Nanobody variants against a YheU family protein

Target, a YheU family protein from Gammaproteobacteria: MENLIEVPWDQLAEDTLQRLVEEFVTRDGTDYGEQEIELSRKVSQVVAGIKKKEYLIVYDQEMDSVHIVTAQQWRAAGG

Starting nanobody, numbered sequentially along its chain: EVQLVESGGGLVQPGGSLRLSCAASGFPVRSRSISWVRQAPGKGLEWIGRILRDGIVLYNPSLKSLVTISRDNSKNTLYLQMNSLRAEDTATYYCATSDGSGFPGGYDYWGQGTTVTVSS

A model of the two together, with the target as the first chain:
């Protein structure tokens, strides 16, 4: 049984989706500094990408948590 | 002993709002994911939403704009805020949890339910 399940984006409230995407965009240590407009634009791009299935929200049943993966990562992992 | 007790139901007019409570005992409310589920008279169970241990909430998309699930860890209580209530929201409302993950599985523990009636 796969421990990861795709979660439709519309199960999240809009502010929750935005917060989750903000965490994803900043996870690799990219420092947006005082460039909040650049962060906001990237967040909007990823949200749009989630709606186009370029990114996926996945639920980890073991950890009882959700996170974002790219569609490429999902396909490479056999998803 | 794991227990869940719902409260706050009652009679409300269409368009009104109501907040239901789910008091947890025997476990910290933040230690498990907990769902709100409802059952209208003569109908099956309908999932409303689920708050995960980390506080993220997943909603039934058809209800997302009308409800908000929140948690107060200091009171060990889960809440369901309902707005713009309609006759079809008349139902018994339950909170439920499991020893393992309840998503997408079944629930091991249920409250007794609290009844909401939306009537003009």
């Amino acid at each position: 049984m796969e421990n990861l399940i795709e979660v439709p984006w519309d199960q999240l409230a809009e502010d929750t989706l935005q917060r989750l995407v903000e965490e994803f965009v900043t996870r690799d240590g990219t420092d947006y500094g005082e460039q909040e407009i650049e962060l906001s634009r990237k967040v909007s791009q990823v949200v749009a990408g989630i709606k186009k299935k370029e990114y996926l929200i996945v639920y980890d049943q073991e950890m009882d948590s959700v996170h974002i993966v790219t569609a490429q990562q999902w396909r490479a992992a056999g998803g | 002993e794991v227990q869940l007790v719902e409260s706050g139901g009652g009679l409300v007019q269409p368009g009104g709002s109501l907040r239901l409570s789910c008091a947890a005992s025997g476990f910290p409310v933040r230690s498990r994911s907990i769902s709100w589920v409802r059952q209208a008279p003569g109908k099956g169970l309908e999932w409303i939403g689920r708050i995960l241990r980390d506080g993220i909430v997943l909603y039934n998309p058809s209800l997302k704009s009308l409800v908000t699930i929140s948690r107060d860890n200091s009171k060990n209580t889960l809440y369901l805020q309902m707005n713009s209530l309609r006759a079809e929201d008349t139902a018994t409302y339950y909170c439920a949890t499991s020893d393992g993950s309840g998503f997408p599985g079944g629930y091991d523990y249920w409250g007794q339910g609290t009844t909401v009636t939306v009537s003009s």

All structures and binding effects described here were computed, and none was measured.

1. The first step changed the binder's serine 33 to asparagine in CDR1 and leucine 58 to glutamine in CDR2. Ser33 had grazed target Asp64, and Leu58 had rested against target Leu12. The pair was computed to be strongly unfavorable, and no reliable binding pose emerged. Crowding near Asp64 or the loss of a hydrophobic contact could have been responsible. The starting design remained the current lead.

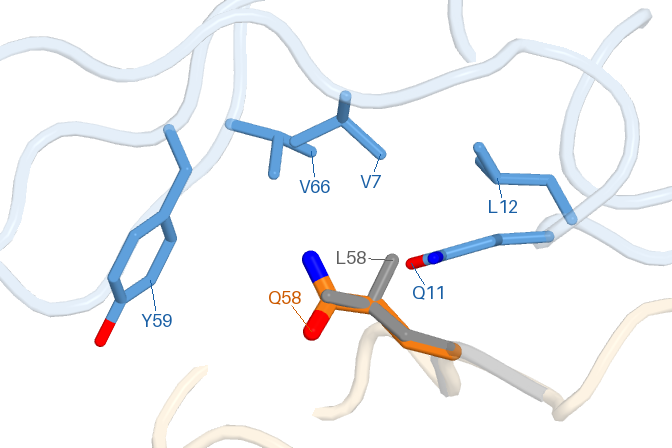
Leucine 58 to glutamine, overlaid on the earlier pose, with the old side chain gray, the new one orange, and target Val7, Gln11, Leu12, Tyr59 and Val66 blue. The close-ups each come from a single predicted structure, whose polar contacts are dashed; the text follows the consensus of the predictions, so the two can differ.

2. In CDR3, the mutation proline 104 to tyrosine replaced a residue that had no lasting contact with the target. It was computed to be favorable, and the variant became the current lead. Tyr104 lay against target Ile5, and binder Ser101 now met target Gln61. The larger side chain probably reached surface that proline could not.

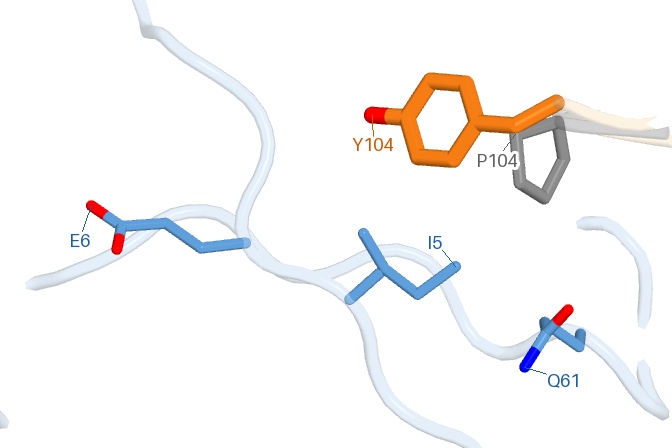
Proline 104 to tyrosine, with target Ile5, Glu6 and Gln61.

3. This step paired serine 33 to asparagine with isoleucine 56 to valine. Ser33 had lightly touched target Asp64, while Ile56, in CDR2, had contacted target Thr16 and Val66. The computed effect was highly unfavorable, and the binder could not be placed with confidence. Asn33, shared with step 1, was a plausible cause, although shortening Ile56 may also have cost packing.

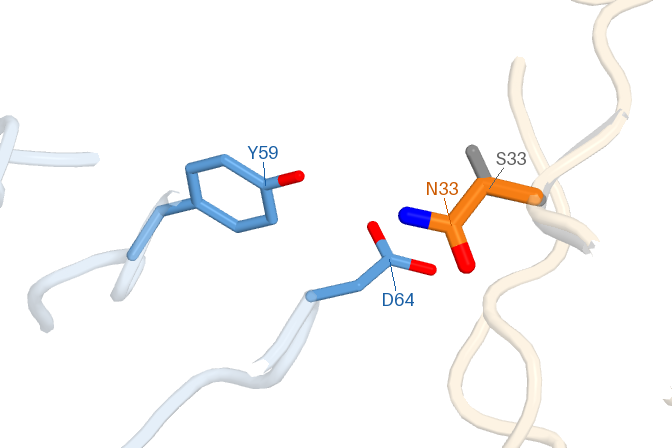
Serine 33 to asparagine, overlaid on the earlier pose, with target Tyr59 and Asp64.

4. Two CDR3 mutations came together, serine 101 to aspartate and phenylalanine 103 to valine. Ser101 had touched target Gln61, and Phe103 had lain against target Ile5 and Tyr59. This combination was computed to be very unfavorable, leaving no dependable model of the complex. Valine may have been too short for that hydrophobic patch, or aspartate may have been repelled by the target's acidic loop around Glu62 and Asp64.

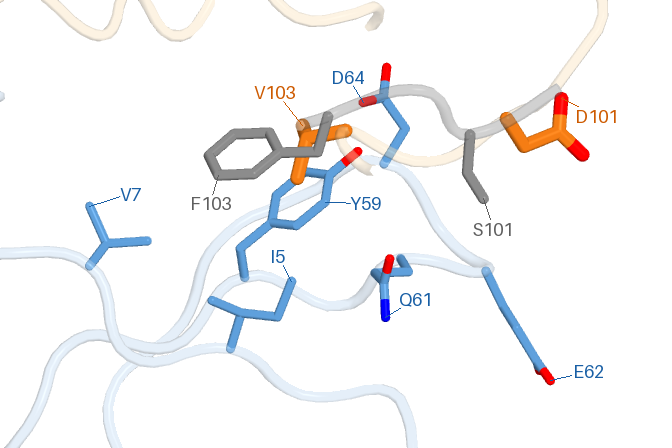
Phenylalanine 103 to valine and serine 101 to aspartate, overlaid on the earlier pose, with target Ile5, Tyr59, Gln61, Glu62 and Asp64.

5. Next came arginine 53 to alanine and serine 101 to arginine. Arg53, in CDR2, had held target Asp64 through packing, a salt bridge and a backbone hydrogen bond, and had also bonded to the backbone of target Met63. Ser101 had contacted target Gln61. The result was computed to be strongly unfavorable, with no trustworthy pose. Removing the long Arg53 side chain was a likely cause, though the step did not isolate it.

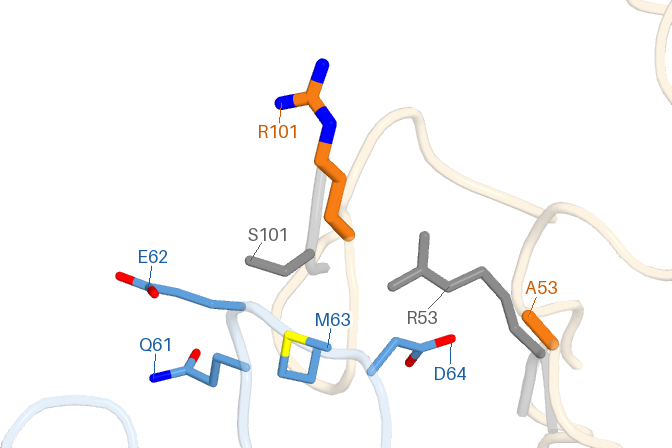
Arginine 53 to alanine and serine 101 to arginine, overlaid on the earlier pose, with target Gln61, Glu62, Met63 and Asp64.

6. Serine 101 to histidine and phenylalanine 103 to methionine altered the residues facing target Gln61 and the target's Ile5 and Tyr59 patch, respectively. The computed effect was about neutral, and the current lead was kept. Both new residues took over the old contacts, and binder Tyr104 gained a hydrogen bond to target Gln11. The patch apparently accepted a flexible hydrophobic chain in place of a ring.

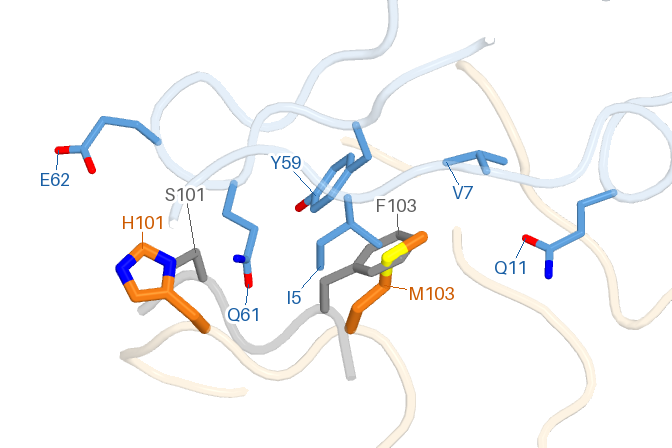
Phenylalanine 103 to methionine and serine 101 to histidine, with target Ile5, Gln11, Tyr59 and Gln61.

7. Within CDR2, arginine 53 to histidine was combined with tyrosine 59 to asparagine. Arg53 had engaged target Met63 and Asp64, and the binder's Tyr59 had shared a backbone-to-backbone hydrogen bond with target Gln11. Together they were computed to be severely unfavorable, and the binding mode became uncertain. Histidine, shorter and mostly uncharged, may have been a poor substitute beside Asp64. Asparagine could in principle keep the backbone bond, but might have unsettled the binder locally.

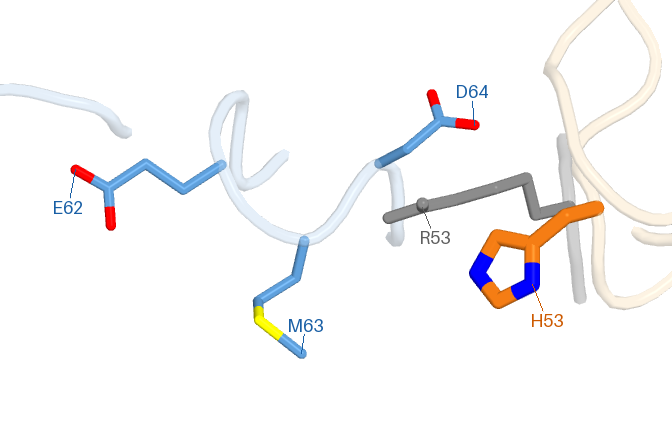
Arginine 53 to histidine, overlaid on the earlier pose, with target Glu62, Met63 and Asp64.

8. This step changed serine 101 to glycine and phenylalanine 103 to leucine. Ser101 had met target Gln61, and Phe103 target Ile5 and Tyr59. Computed to be favorable, both mutations entered the current lead. Leu103 kept the hydrophobic contacts, while Gly101 only brushed Gln61. Hydrogen bonds formed from binder Ser33, Arg50 and Tyr104 to target Asp64, Tyr59 and Gln11, respectively. A less bulky, more flexible CDR3 may have let the binder settle better, but neither mutation could be credited alone.

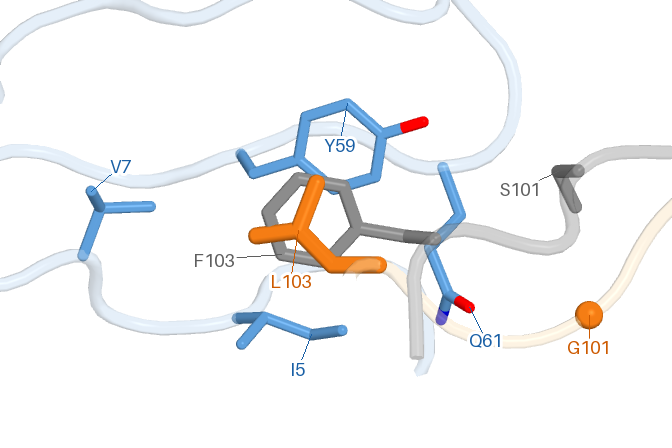
Phenylalanine 103 to leucine and serine 101 to glycine, with target Ile5, Val7, Tyr59 and Gln61.

9. Leucine 58 to glutamine was tried with tyrosine 104 to leucine. In the current lead, Leu58 sat against target Val7 and Leu12, and Tyr104 touched and hydrogen-bonded to target Gln11. The variant was computed to be highly unfavorable and had no well-defined pose. Either mismatch could have mattered: a polar amide facing hydrophobic residues, or a hydrocarbon unable to bond to Gln11.

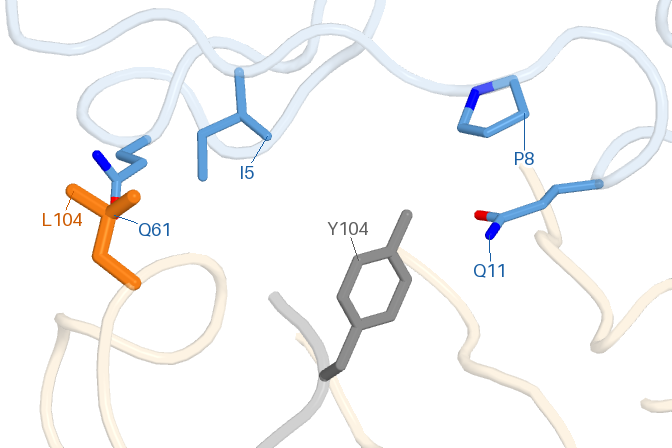
Tyrosine 104 to leucine, overlaid on the earlier pose, with target Ile5, Pro8, Gln11 and Gln61.

10. The mutations here were isoleucine 56 to aspartate and leucine 103 to tyrosine. Ile56 had contacted target Val66, and Leu103 target Ile5 and Tyr59. Their joint effect was computed to be very unfavorable, with no reliable complex to inspect. Burying a charge against valine was probably costly, and the tyrosine hydroxyl may also have suited its hydrophobic surroundings poorly.

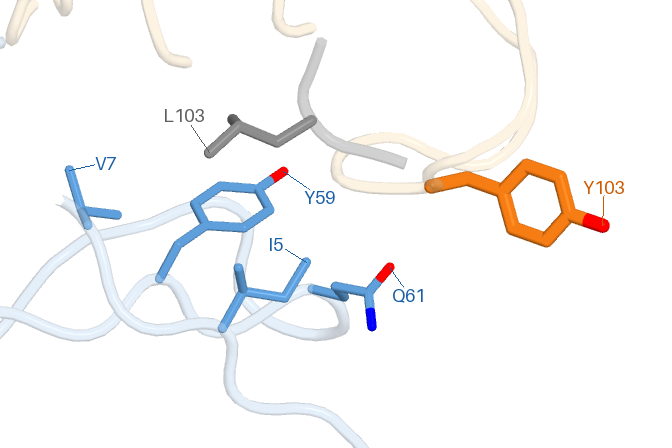
Leucine 103 to tyrosine, overlaid on the earlier pose, with target Ile5, Val7, Tyr59 and Gln61.

11. In CDR1, arginine 30 to serine accompanied serine 33 to glycine. Arg30 had made no persistent contact, while Ser33 had hydrogen-bonded to target Asp64. The pair was computed to be favorable and was carried into the current lead. Ser30 stayed off the target, Gly33 bonded to Asp64 through its backbone, and binder Leu52 reached target Val66. However, binder Arg50 lost its hydrogen bond to target Tyr59, and binder Arg53 lost its bond to target Met63 and its salt bridge to Asp64. Glycine may have let Asp64 approach the main chain, though these mixed changes did not fully explain the gain.

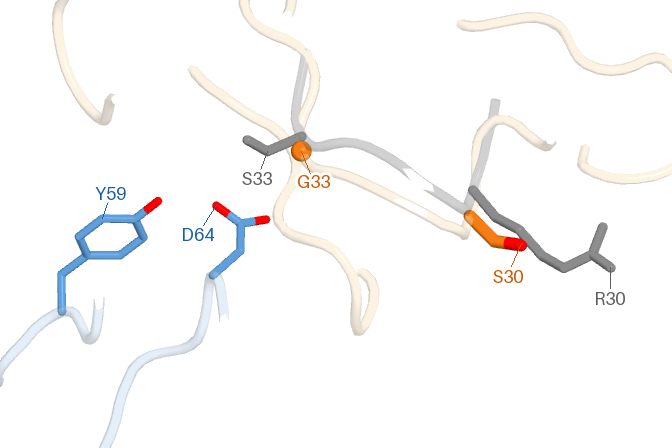
Serine 33 to glycine and arginine 30 to serine, with target Tyr59 and Asp64.

12. A single mutation, tyrosine 104 to phenylalanine, removed the hydroxyl from a residue that had touched and hydrogen-bonded to target Gln11. It was computed to be unfavorable. Phe104 made no such bond and only skimmed Gln11. Since nothing else was mutated, the hydroxyl appeared to matter, probably by holding the ring against the glutamine.

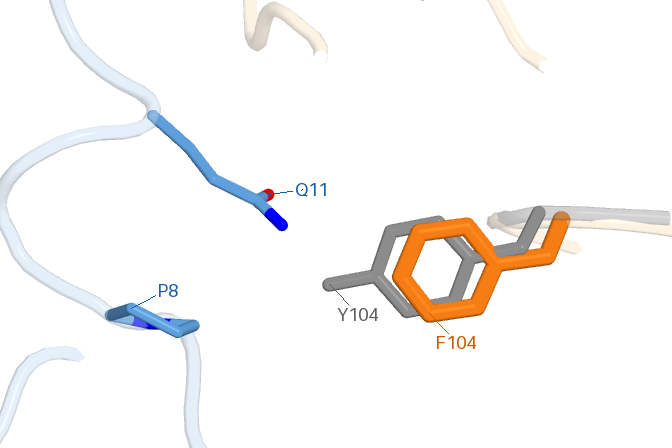
Tyrosine 104 to phenylalanine, with target Pro8 and Gln11.

13. Arginine 53 to tryptophan was joined by leucine 103 to methionine. Arg53 had retained its packing and backbone bond with target Asp64, and Leu103 had leaned on target Tyr59. The computed outcome was strongly unfavorable, and no convincing pose was found. Because Met103 had been tolerated in step 6, the bulky indole beside an acidic loop was the likelier cause.

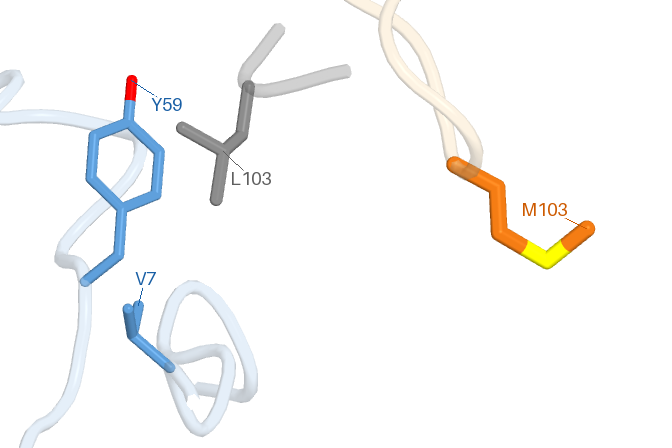
Leucine 103 to methionine, overlaid on the earlier pose, with target Val7 and Tyr59.

14. This step changed proline 28 to alanine in CDR1 and tyrosine 107 to phenylalanine in CDR3. Neither old residue had touched the target consistently. The pair was computed to make little difference and was not kept. The new residues also stayed out of contact, which probably explained the tolerance.

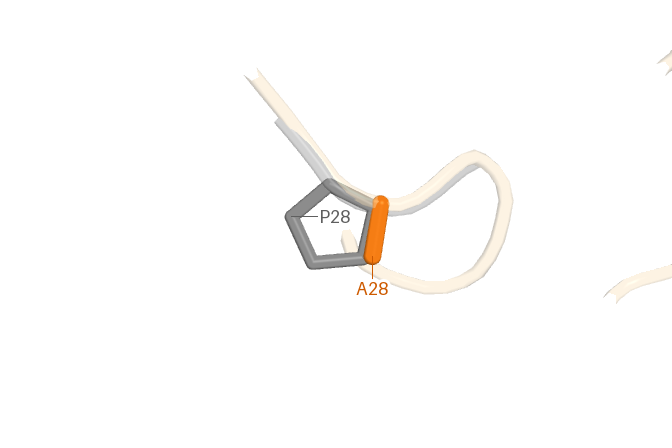
Proline 28 to alanine, with no target residue near enough to draw.

15. Glycine 101 to arginine and glycine 102 to serine added side chains where CDR3 had only brushed target Tyr59 and Gln61. The effect was computed to be roughly neutral, so the current lead stood. Arg101 lay against Gln61, Ser102 had no stable contact, and binder Ile56 regained target Thr16. Position 101 seemed to have room for a long side chain without profiting from it.

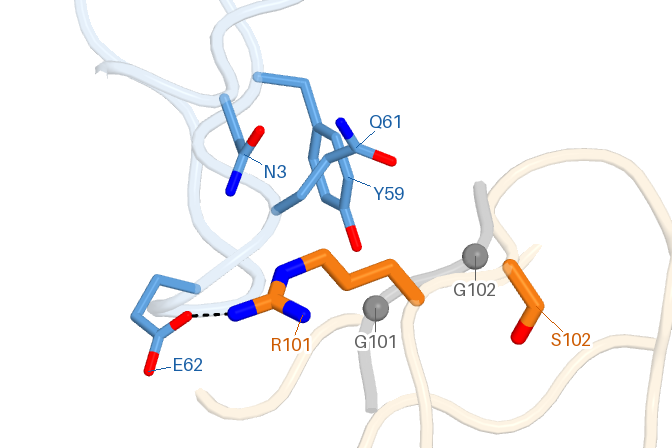
Glycine 101 to arginine and glycine 102 to serine, with target Asn3, Tyr59, Gln61 and Glu62.

16. Glycine 33 to asparagine was then paired with glycine 102 to serine. The Gly33 backbone had bonded to target Asp64, and Gly102 had grazed target Tyr59 and Gln61. This was computed to be severely unfavorable, with the binder's placement unresolved. Ser102 had just been tolerated, whereas every variant carrying Asn33 had fared badly, suggesting too little room for asparagine beside Asp64.

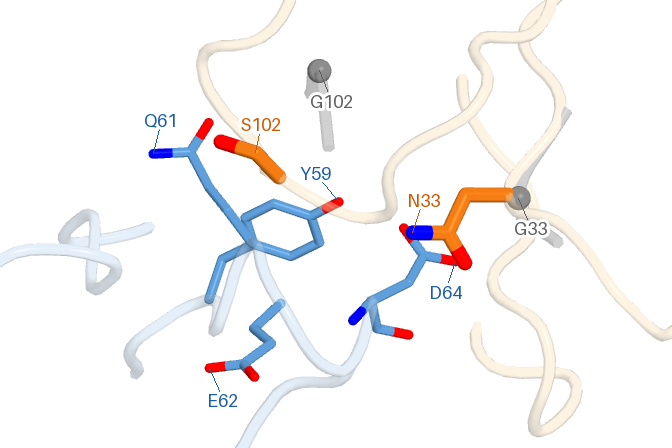
Glycine 102 to serine and glycine 33 to asparagine, overlaid on the earlier pose, with target Tyr59, Gln61, Glu62 and Asp64.

17. Leucine 103 to serine, on its own, replaced a side chain that had rested on target Tyr59. The mutation was computed to be unfavorable. Ser103 made only faint contact with target Gln61, and binder Tyr104 no longer packed against target Gln11, although binder Ile56 picked up target Thr16. A small polar residue probably could neither cover the Tyr59 ring nor support its neighbor in CDR3.

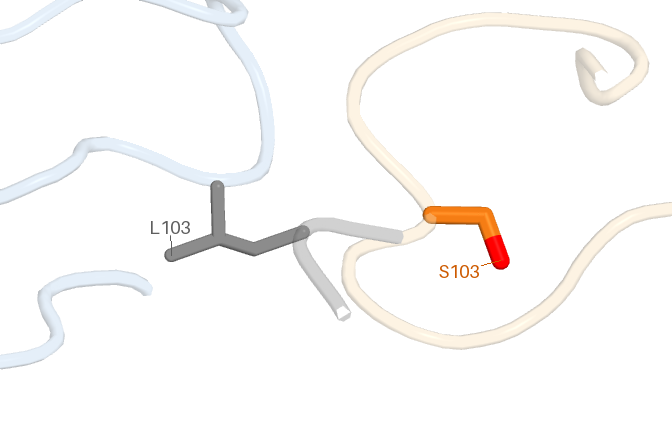
Leucine 103 to serine, with the old binder overlaid on the new pose and no target residue near enough to draw.

18. Isoleucine 56 to leucine was combined with leucine 103 to tryptophan. The old residues had contacted target Val66 and Tyr59, respectively. The pair was computed to be highly unfavorable and gave no dependable pose. Both positions stayed hydrophobic, so the likely problem was shape, whether the altered branching at 56 or the added bulk at 103.

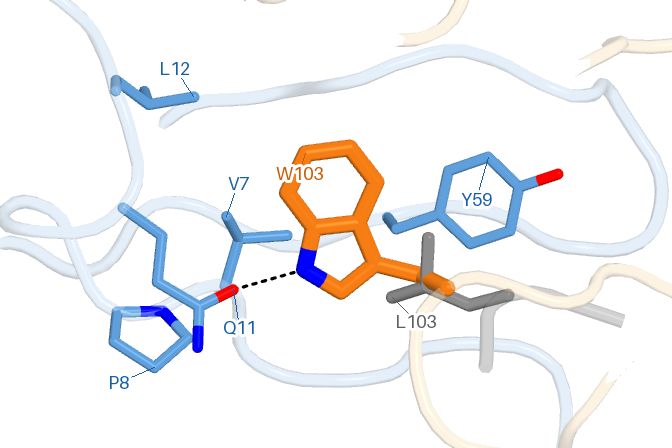
Leucine 103 to tryptophan, with target Val7, Pro8, Gln11, Leu12 and Tyr59.

The best design overall was the current lead from step 11, carrying Ser30, Gly33, Gly101, Leu103 and Tyr104. Its interface was modelled with confidence, and its binding was computed to be far more favorable than that of the start.

Final nanobody: EVQLVESGGGLVQPGGSLRLSCAASGFPVSSRGISWVRQAPGKGLEWIGRILRDGIVLYNPSLKSLVTISRDNSKNTLYLQMNSLRAEDTATYYCATSDGGGLYGGYDYWGQGTTVTVSS

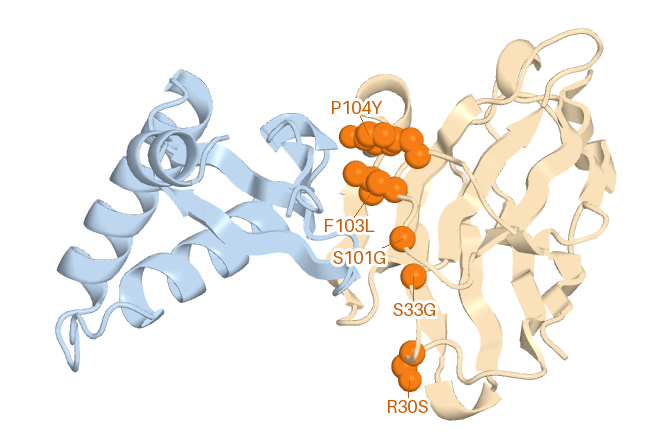
The whole final complex, with the target pale blue, the binder pale orange, and side chains that differ from the start as orange spheres.

The predictions favored a binder that surrounded target Asp64 with a backbone hydrogen bond from Gly33, a salt bridge from Arg50, and packing and a backbone bond from Arg53. They also favored medium-sized hydrophobic side chains: Leu52 and Leu103 against target Tyr59, Ile56 against target Val66, and Leu58 against target Val7 and Leu12. At binder position 104 they preferred tyrosine, whose hydroxyl could bond to target Gln11. Binder Trp47, Tyr59, Pro61 and Lys64 held the target's stretch from Asp10 to Leu12, though none was tested alone. Binder positions 28, 101, 102 and 107 allowed some variation.

The predictions argued against a small polar residue at binder position 103 and against removing the hydroxyl at 104. With less certainty, because these mutations came in pairs, they also disfavored asparagine at 33, replacing Arg53, polar or charged residues at 56 and 58, and valine, tyrosine or tryptophan at 103.